# Side-chain swaps in a minibinder against a DUF6916 domain-containing protein

The target is a DUF6916 domain-containing protein from Pseudomonadota.

Target sequence: MTVPTHAALLAAIGQPFVLSTPDGRSVQARLAAAPDGIPMDETYVCYSAIFELPEGVRLPQEVFRITAPNGDAWDLLATPTRPEGVHAMMTAVMHCLRSPIPAEQAGEPHRIT

Starting binder sequence: MTEEEAKAFFRKNHEKMQGKLHWGYLPGYELLSREMYIEDNKVVIDFIYRPKDDPDGEPEEIRITYPLDEDEFIQ

In silico complex, binder last:
Amino acid sequence: MTVPTHAALLAAIGQPFVLSTPDGRSVQARLAAAPDGIPMDETYVCYSAIFELPEGVRLPQEVFRITAPNGDAWDLLATPTRPEGVHAMMTAVMHCLRSPIPAEQAGEPHRIT
Amino acid sequence: MTEEEAKAFFRKNHEKMQGKLHWGYLPGYELLSREMYIEDNKVVIDFIYRPKDDPDGEPEEIRITYPLDEDEFIQ
């Protein structure tokens, strides 16, 4: 999968993710929230993953390899957004085609590849 | 490019750009403007935002770029 599903993000709120750069540096960040967003039009869905960095850690806007606790990983652009208290926050925005064709057959689980 | 051209381009190329571009919604921010264009074989989107918790603050400019394949301009 190219991006995490919204359901997977919602289920993982509060858990540690790893944000890695191509040069091999990594930072652990807590998934603080996964809010709904406003898509371009009704054929899309939009949602975000908001990551809380450890106190004193700041990262630039970059494409990170973001790894979930279960080992799933994605390459996502994350942007620094408004801090929360002492924590810098990094936000990745997912803007995806609504899966109406596969979701219209929601009783058929997609085979894992 | 015009708004309609930008939407058409986004729809056509969206799958390869997933997770690396978006249409401009950003939690906690009001989108003031979005300009999308192609420069030097890259898609460029310039967003201007206002933080919702600081409406009198300076607008924030965020640029996102995505490289295009050398042998295909739009897939």

All structures and effects on binding described here are computed predictions, not laboratory measurements.

## The binder's first strand and the loop before it

Y29F removes the hydroxyl from binder Tyr29, a first-strand residue that lies against target Thr81 and Arg82 and hydrogen-bonds to the Arg82 backbone. If the binder undergoes this swap, the complex is predicted to form about as readily. Phe29 keeps only the Thr81 contact, suggesting that the hydrogen bond contributes little. The starting sequence remains the working design.

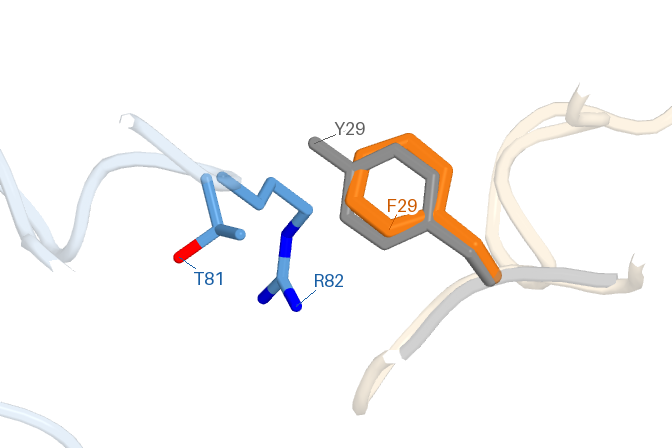
Y29F beside target Thr81 and Arg82, with the old side chain in gray, the new one in orange and target residues in blue. In every panel, a dashed line is a polar contact in that particular model; a bond that most other predictions lack is treated as absent in the text.

W23V replaces binder Trp23, a loop residue resting on target Met40 and His95. With this swap, the binder may well bind less avidly, according to the prediction. Val23 reaches only His95. Binder Tyr25 gains a hydrogen bond to the target Asp36 backbone, but binder Phe10, Lys20 and His22 lose target His95, Asp75 and Val93, respectively. The large indole probably both covers the methionine and helps seat its neighbours.

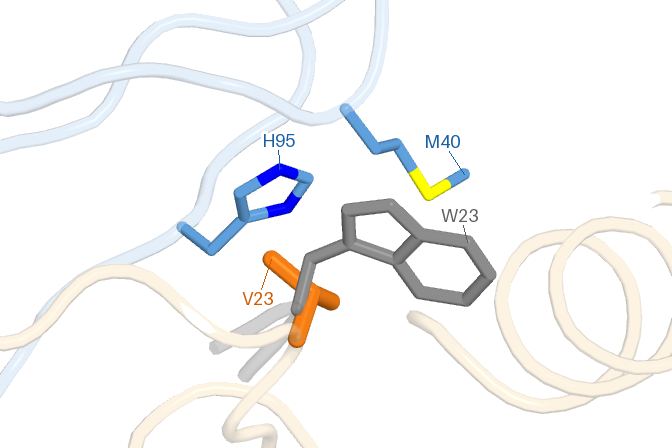
W23V with target Met40 and His95.

## The first helix, the loop and the third strand

F10Y adds a hydroxyl to binder Phe10, which touches target Met40 and His95 from the first helix. The swap leaves the design a stronger predicted binder. Tyr10 retains those contacts, adds target Tyr44 and hydrogen-bonds to the backbone and side chain of His95. The hydroxyl appears to find polar partners at no cost to ring packing. F10Y enters the working design.

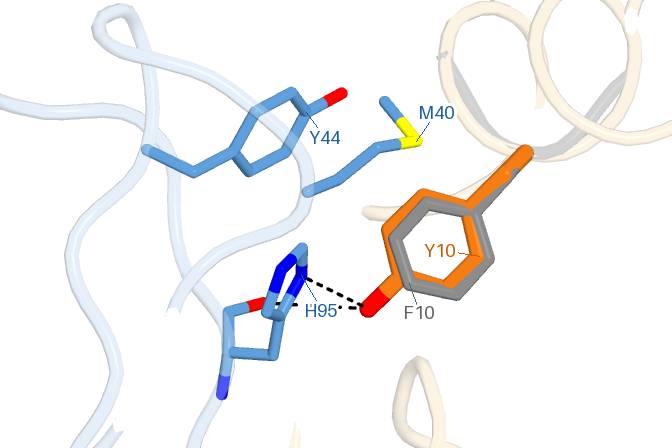
F10Y with target Met40, Tyr44 and His95.

Y10D puts a short acid in place of that tyrosine, which spans target Met40, Tyr44 and His95. In the model, this variant seems to bind less strongly than the working design. Asp10 touches and hydrogen-bonds to Tyr44 but loses Met40 and His95. Among other shifts, the salt bridge to target Asp41 passes from binder Arg11 to Lys7. The new polar contacts apparently cannot compensate for the ring and its bonds to His95.

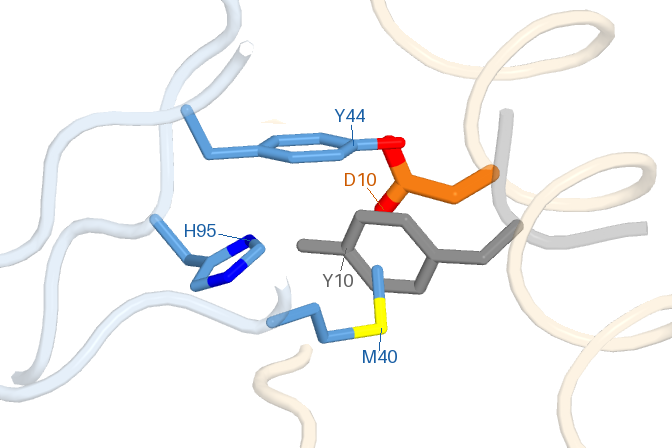
Y10D with target Met40, Tyr44 and His95.

I64E introduces a charge at binder Ile64, which meets target Leu77 from the third strand. The prediction is that this makes a far looser binder than the working design. Glu64 still touches Leu77, while binder Tyr10 loses its hydrogen bond to the target His95 backbone. A likely cause is the cost of stripping water from a carboxylate to set it against a hydrophobic side chain.

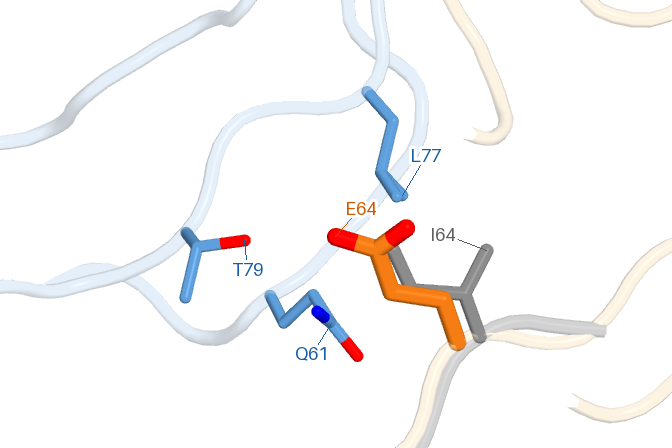
I64E with target Gln61, Leu77 and Thr79.

K20A shortens binder Lys20, a loop residue lying along target Val63 and Asp75. If the binder takes this swap, the complex is expected to form much less readily. Ala20 only grazes target Val63 and Leu77. Lysine's long aliphatic stem probably supplies packing that a methyl group cannot, and its charge may suit the nearby aspartate.

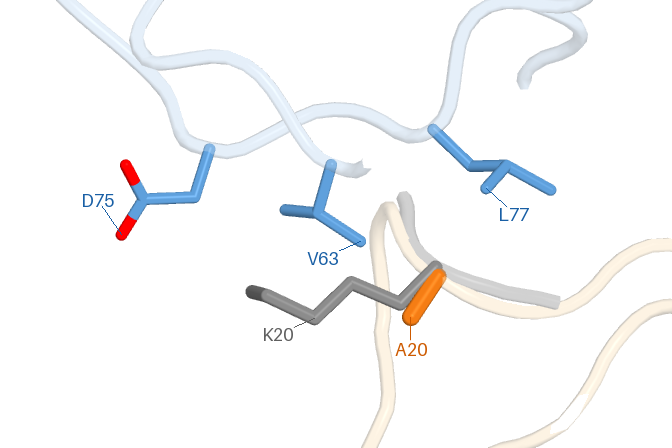
K20A with target Val63, Asp75 and Leu77.

Y10E places glutamate where binder Tyr10 contacts target Met40, Tyr44 and His95. With it, the modelled binder may well hold the target less avidly. Glu10 keeps Met40 and Tyr44 and hydrogen-bonds to the latter, and binder Gln18 picks up target Val3. Like aspartate, however, glutamate loses His95, which suggests that this site prefers an aromatic residue able to engage the histidine.

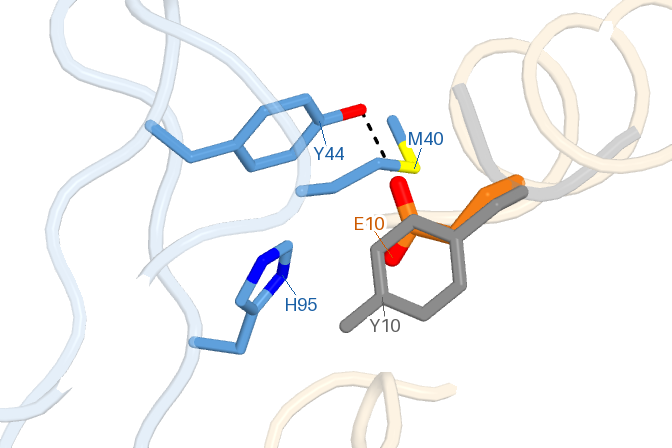
Y10E with target Met40, Tyr44 and His95, the old binder superimposed on the new pose.

R63Q removes the charge of binder Arg63, a third-strand residue whose backbone hydrogen-bonds to target Gln61. The swap leaves an about equally good binder in the prediction. Gln63 makes the same bond, as is reasonable for a main-chain interaction. The working design keeps arginine.

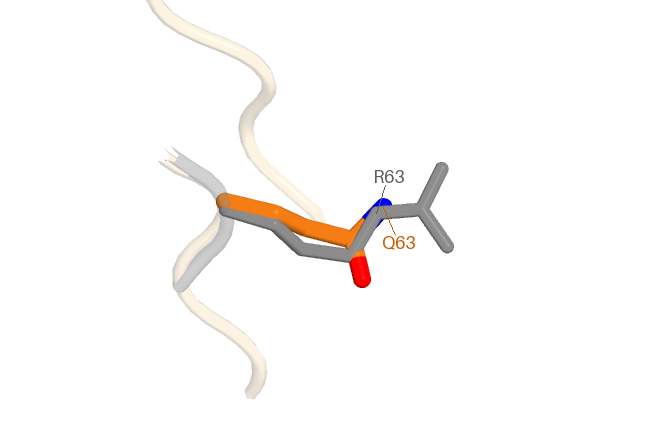
R63Q, with no target residue near enough to be drawn.

L26F enlarges binder Leu26, which sits against target Thr81 and Thr91 from the loop. The computed variant appears to bind far less strongly than the working design. Phe26 keeps Thr91 but trades Thr81 for target Thr79 and Val93. Binder Tyr25 also loses target Cys46, and binder Pro27 loses Thr91. The ring may be too bulky for the leucine's place, disturbing the fit of the adjoining loop.

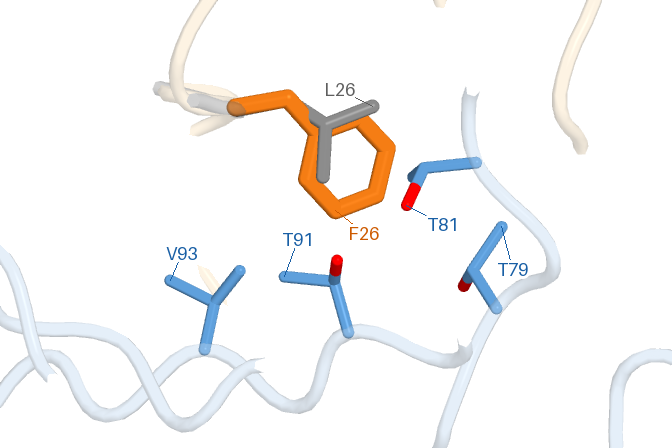
L26F with target Thr79, Thr81, Thr91 and Val93.

H22A removes the ring of binder His22, a loop residue in contact with target Val93. This likely makes the binder looser than the working design, by the model's estimate. Ala22 has no lasting contact with the target. Nearby contacts rearrange: binder Gln18 gains target Val3 and a main-chain hydrogen bond with target His95, binder Lys20 moves from target Asp75 to Leu77, and binder Pro27 loses target Ile50. The histidine plausibly helps position the loop as well as covering the valine.

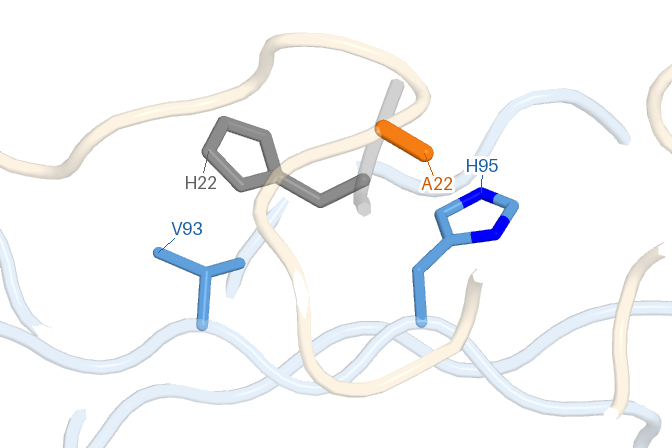
H22A with target Val93 and His95.

## In and around the binder's strands

P59Q changes binder Pro59, a loop residue ahead of the third strand with no persistent target contact. If the binder undergoes this swap, the modelled complex forms about as readily. Gln59 likewise stays off the target, which probably explains the indifference. The swap is not kept.

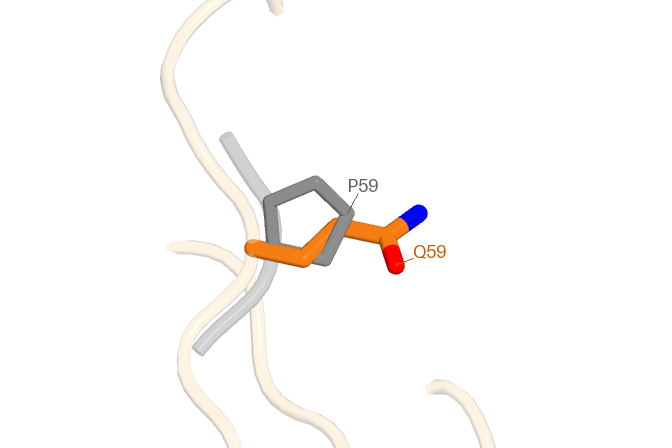
P59Q, with no target residue close enough to show.

R63S puts a small side chain at binder Arg63, whose link to target Gln61 runs through its own backbone. With serine, the binder is expected to bind much as before. The hydrogen bond persists, as it does with glutamine, supporting the inference that this side chain matters little. The working design is unchanged.

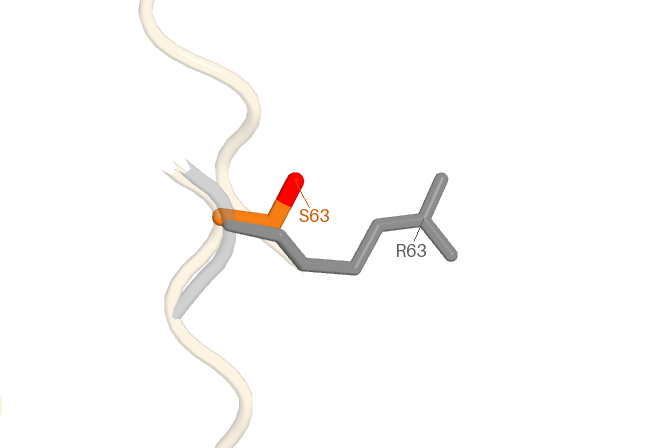
R63S, with no target residue within drawing range.

Y29L replaces the ring of binder Tyr29, which touches target Thr81 and Arg82 and bonds to the Arg82 backbone. This leaves a binder predicted to be about equally good. Leu29 makes no stable target contact, and binder Leu26, Pro27 and Pro51 lose target Thr81, Pro35 and Arg82, respectively. These contacts appear dispensable in this variant, although the working design retains tyrosine.

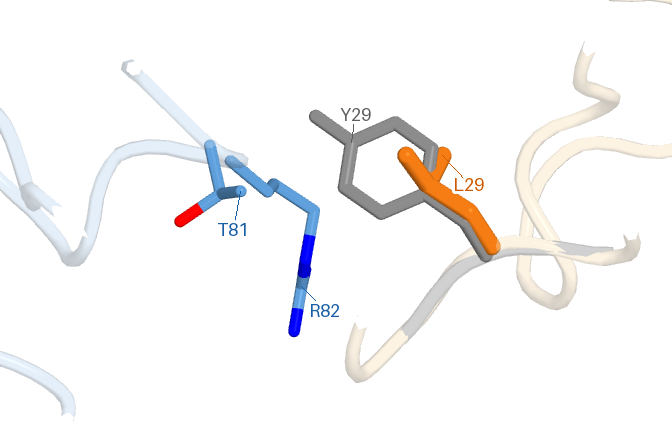
Y29L with target Thr81 and Arg82.

## From the first helix to the first strand

K7R exchanges one basic residue for another at binder Lys7, which leans on target Met40 from the helix. The swap likely makes predicted binding neither tighter nor looser. Arg7 preserves the contact and adds a hydrogen bond to the Met40 backbone, perhaps gaining little because water can satisfy the same groups. Lysine stays.

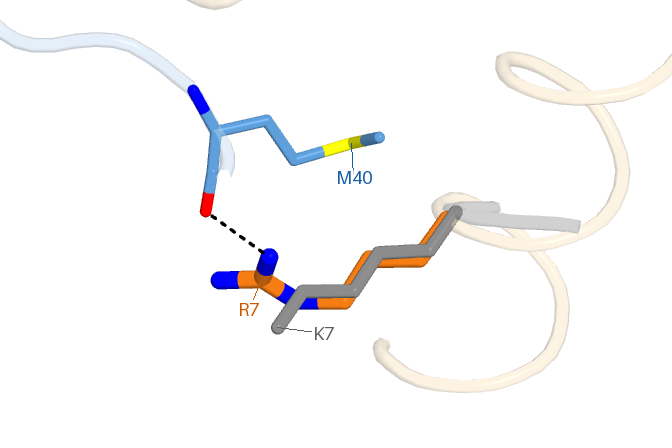
K7R with target Met40.

Q18K adds a positive charge at binder Gln18, a loop residue touching target Thr2. If the binder carries this swap, the complex is predicted to form more readily. Lys18 lies instead against target Val3 and Cys96. No salt bridge appears, so the benefit may come from its aliphatic stem meeting these nonpolar side chains. Q18K joins F10Y in the working design.

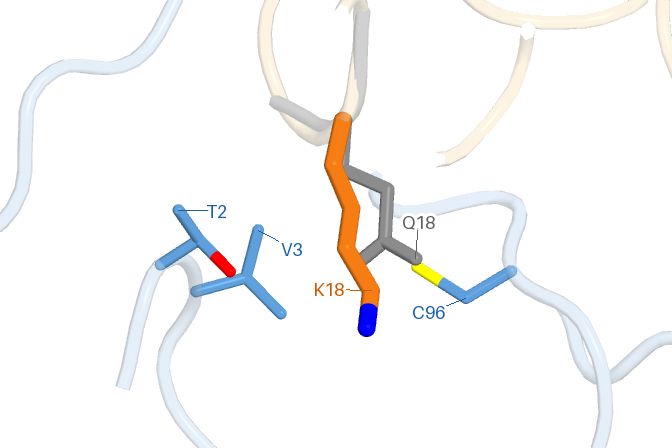
Q18K with target Thr2, Val3 and Cys96.

Y25R replaces binder Tyr25, a loop residue covering target Gly37, Ile38 and Cys46. With arginine, the binder may well bind far less avidly, the model indicates. Arg25 retains only Ile38. Binder Arg11 and His14 gain target Met40 and Tyr44, respectively, but Arg11 loses a hydrogen bond to target Thr43, and binder Lys20 loses target Asp75. A flexible, charged chain is probably a poor substitute for a flat ring on this largely nonpolar patch.

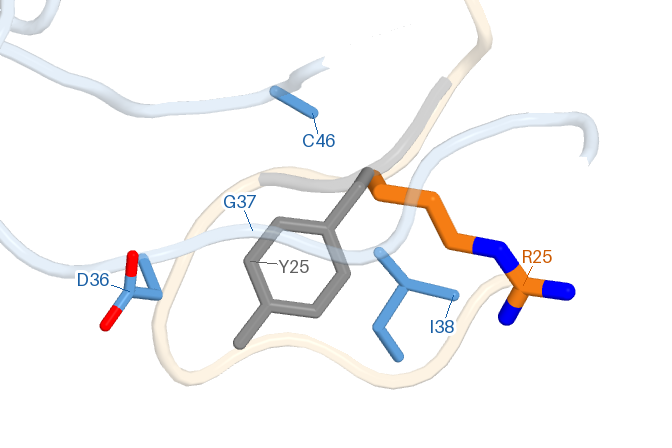
Y25R with target Asp36, Gly37, Ile38 and Cys46.

Y29W installs a larger ring where binder Tyr29 meets target Thr81 and Arg82. This variant seems, in the prediction, to bind less strongly than the working design. Trp29 touches only Arg82 and lacks the hydrogen bond to its backbone. Lost contacts alone do not explain the result, since leucine gives them up without penalty; the indole's bulk may be hard to accommodate.

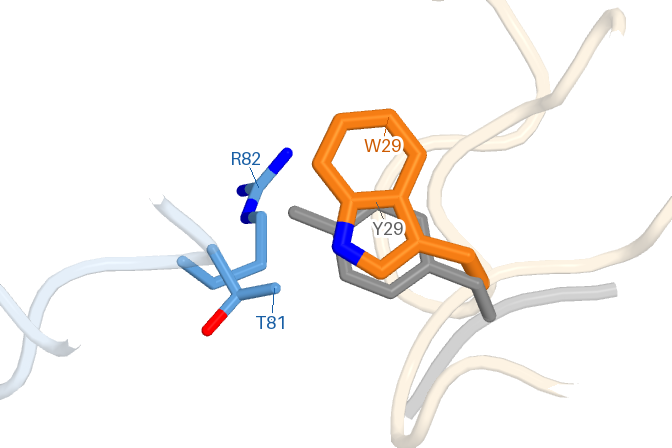
Y29W with target Thr81 and Arg82.

## The interface as a whole

The best design overall carries F10Y/Q18K and is predicted to be a far better binder than the starting sequence, with a confidently modelled interface.

Final binder sequence: MTEEEAKAFYRKNHEKMKGKLHWGYLPGYELLSREMYIEDNKVVIDFIYRPKDDPDGEPEEIRITYPLDEDEFIQ

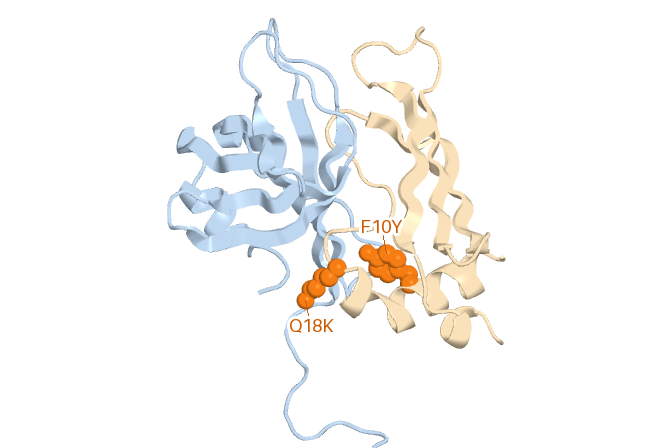
The final complex, with the target in pale blue, the binder in pale orange and the F10Y/Q18K side chains as orange spheres.

The predictions favor a binder that sets aromatic residues against target Met40 and His95: tryptophan at binder position 23, and tyrosine at position 10, where it can also hydrogen-bond to the histidine. Along the binder's loop, they favor long lysine side chains at position 18, against target Val3 and Cys96, and at position 20, against target Val63 and Asp75. They also favor binder His22 on target Val93, binder Tyr25 over target Gly37, Ile38 and Cys46, and a leucine-sized residue at binder position 26 beside target Thr81 and Thr91. On the third strand, binder position 64 is best kept hydrophobic opposite target Leu77.

Binder positions 7, 59 and 63 tolerate the swaps tried, and position 29 accepts phenylalanine or leucine but fares worse with tryptophan. The predictions disfavor acids at position 10 and smaller side chains at 22 and 23. They weigh most heavily against trimming Lys20 to alanine, enlarging Leu26 to phenylalanine, and placing a charged residue where the binder's Tyr25 or Ile64 meets nonpolar target surface.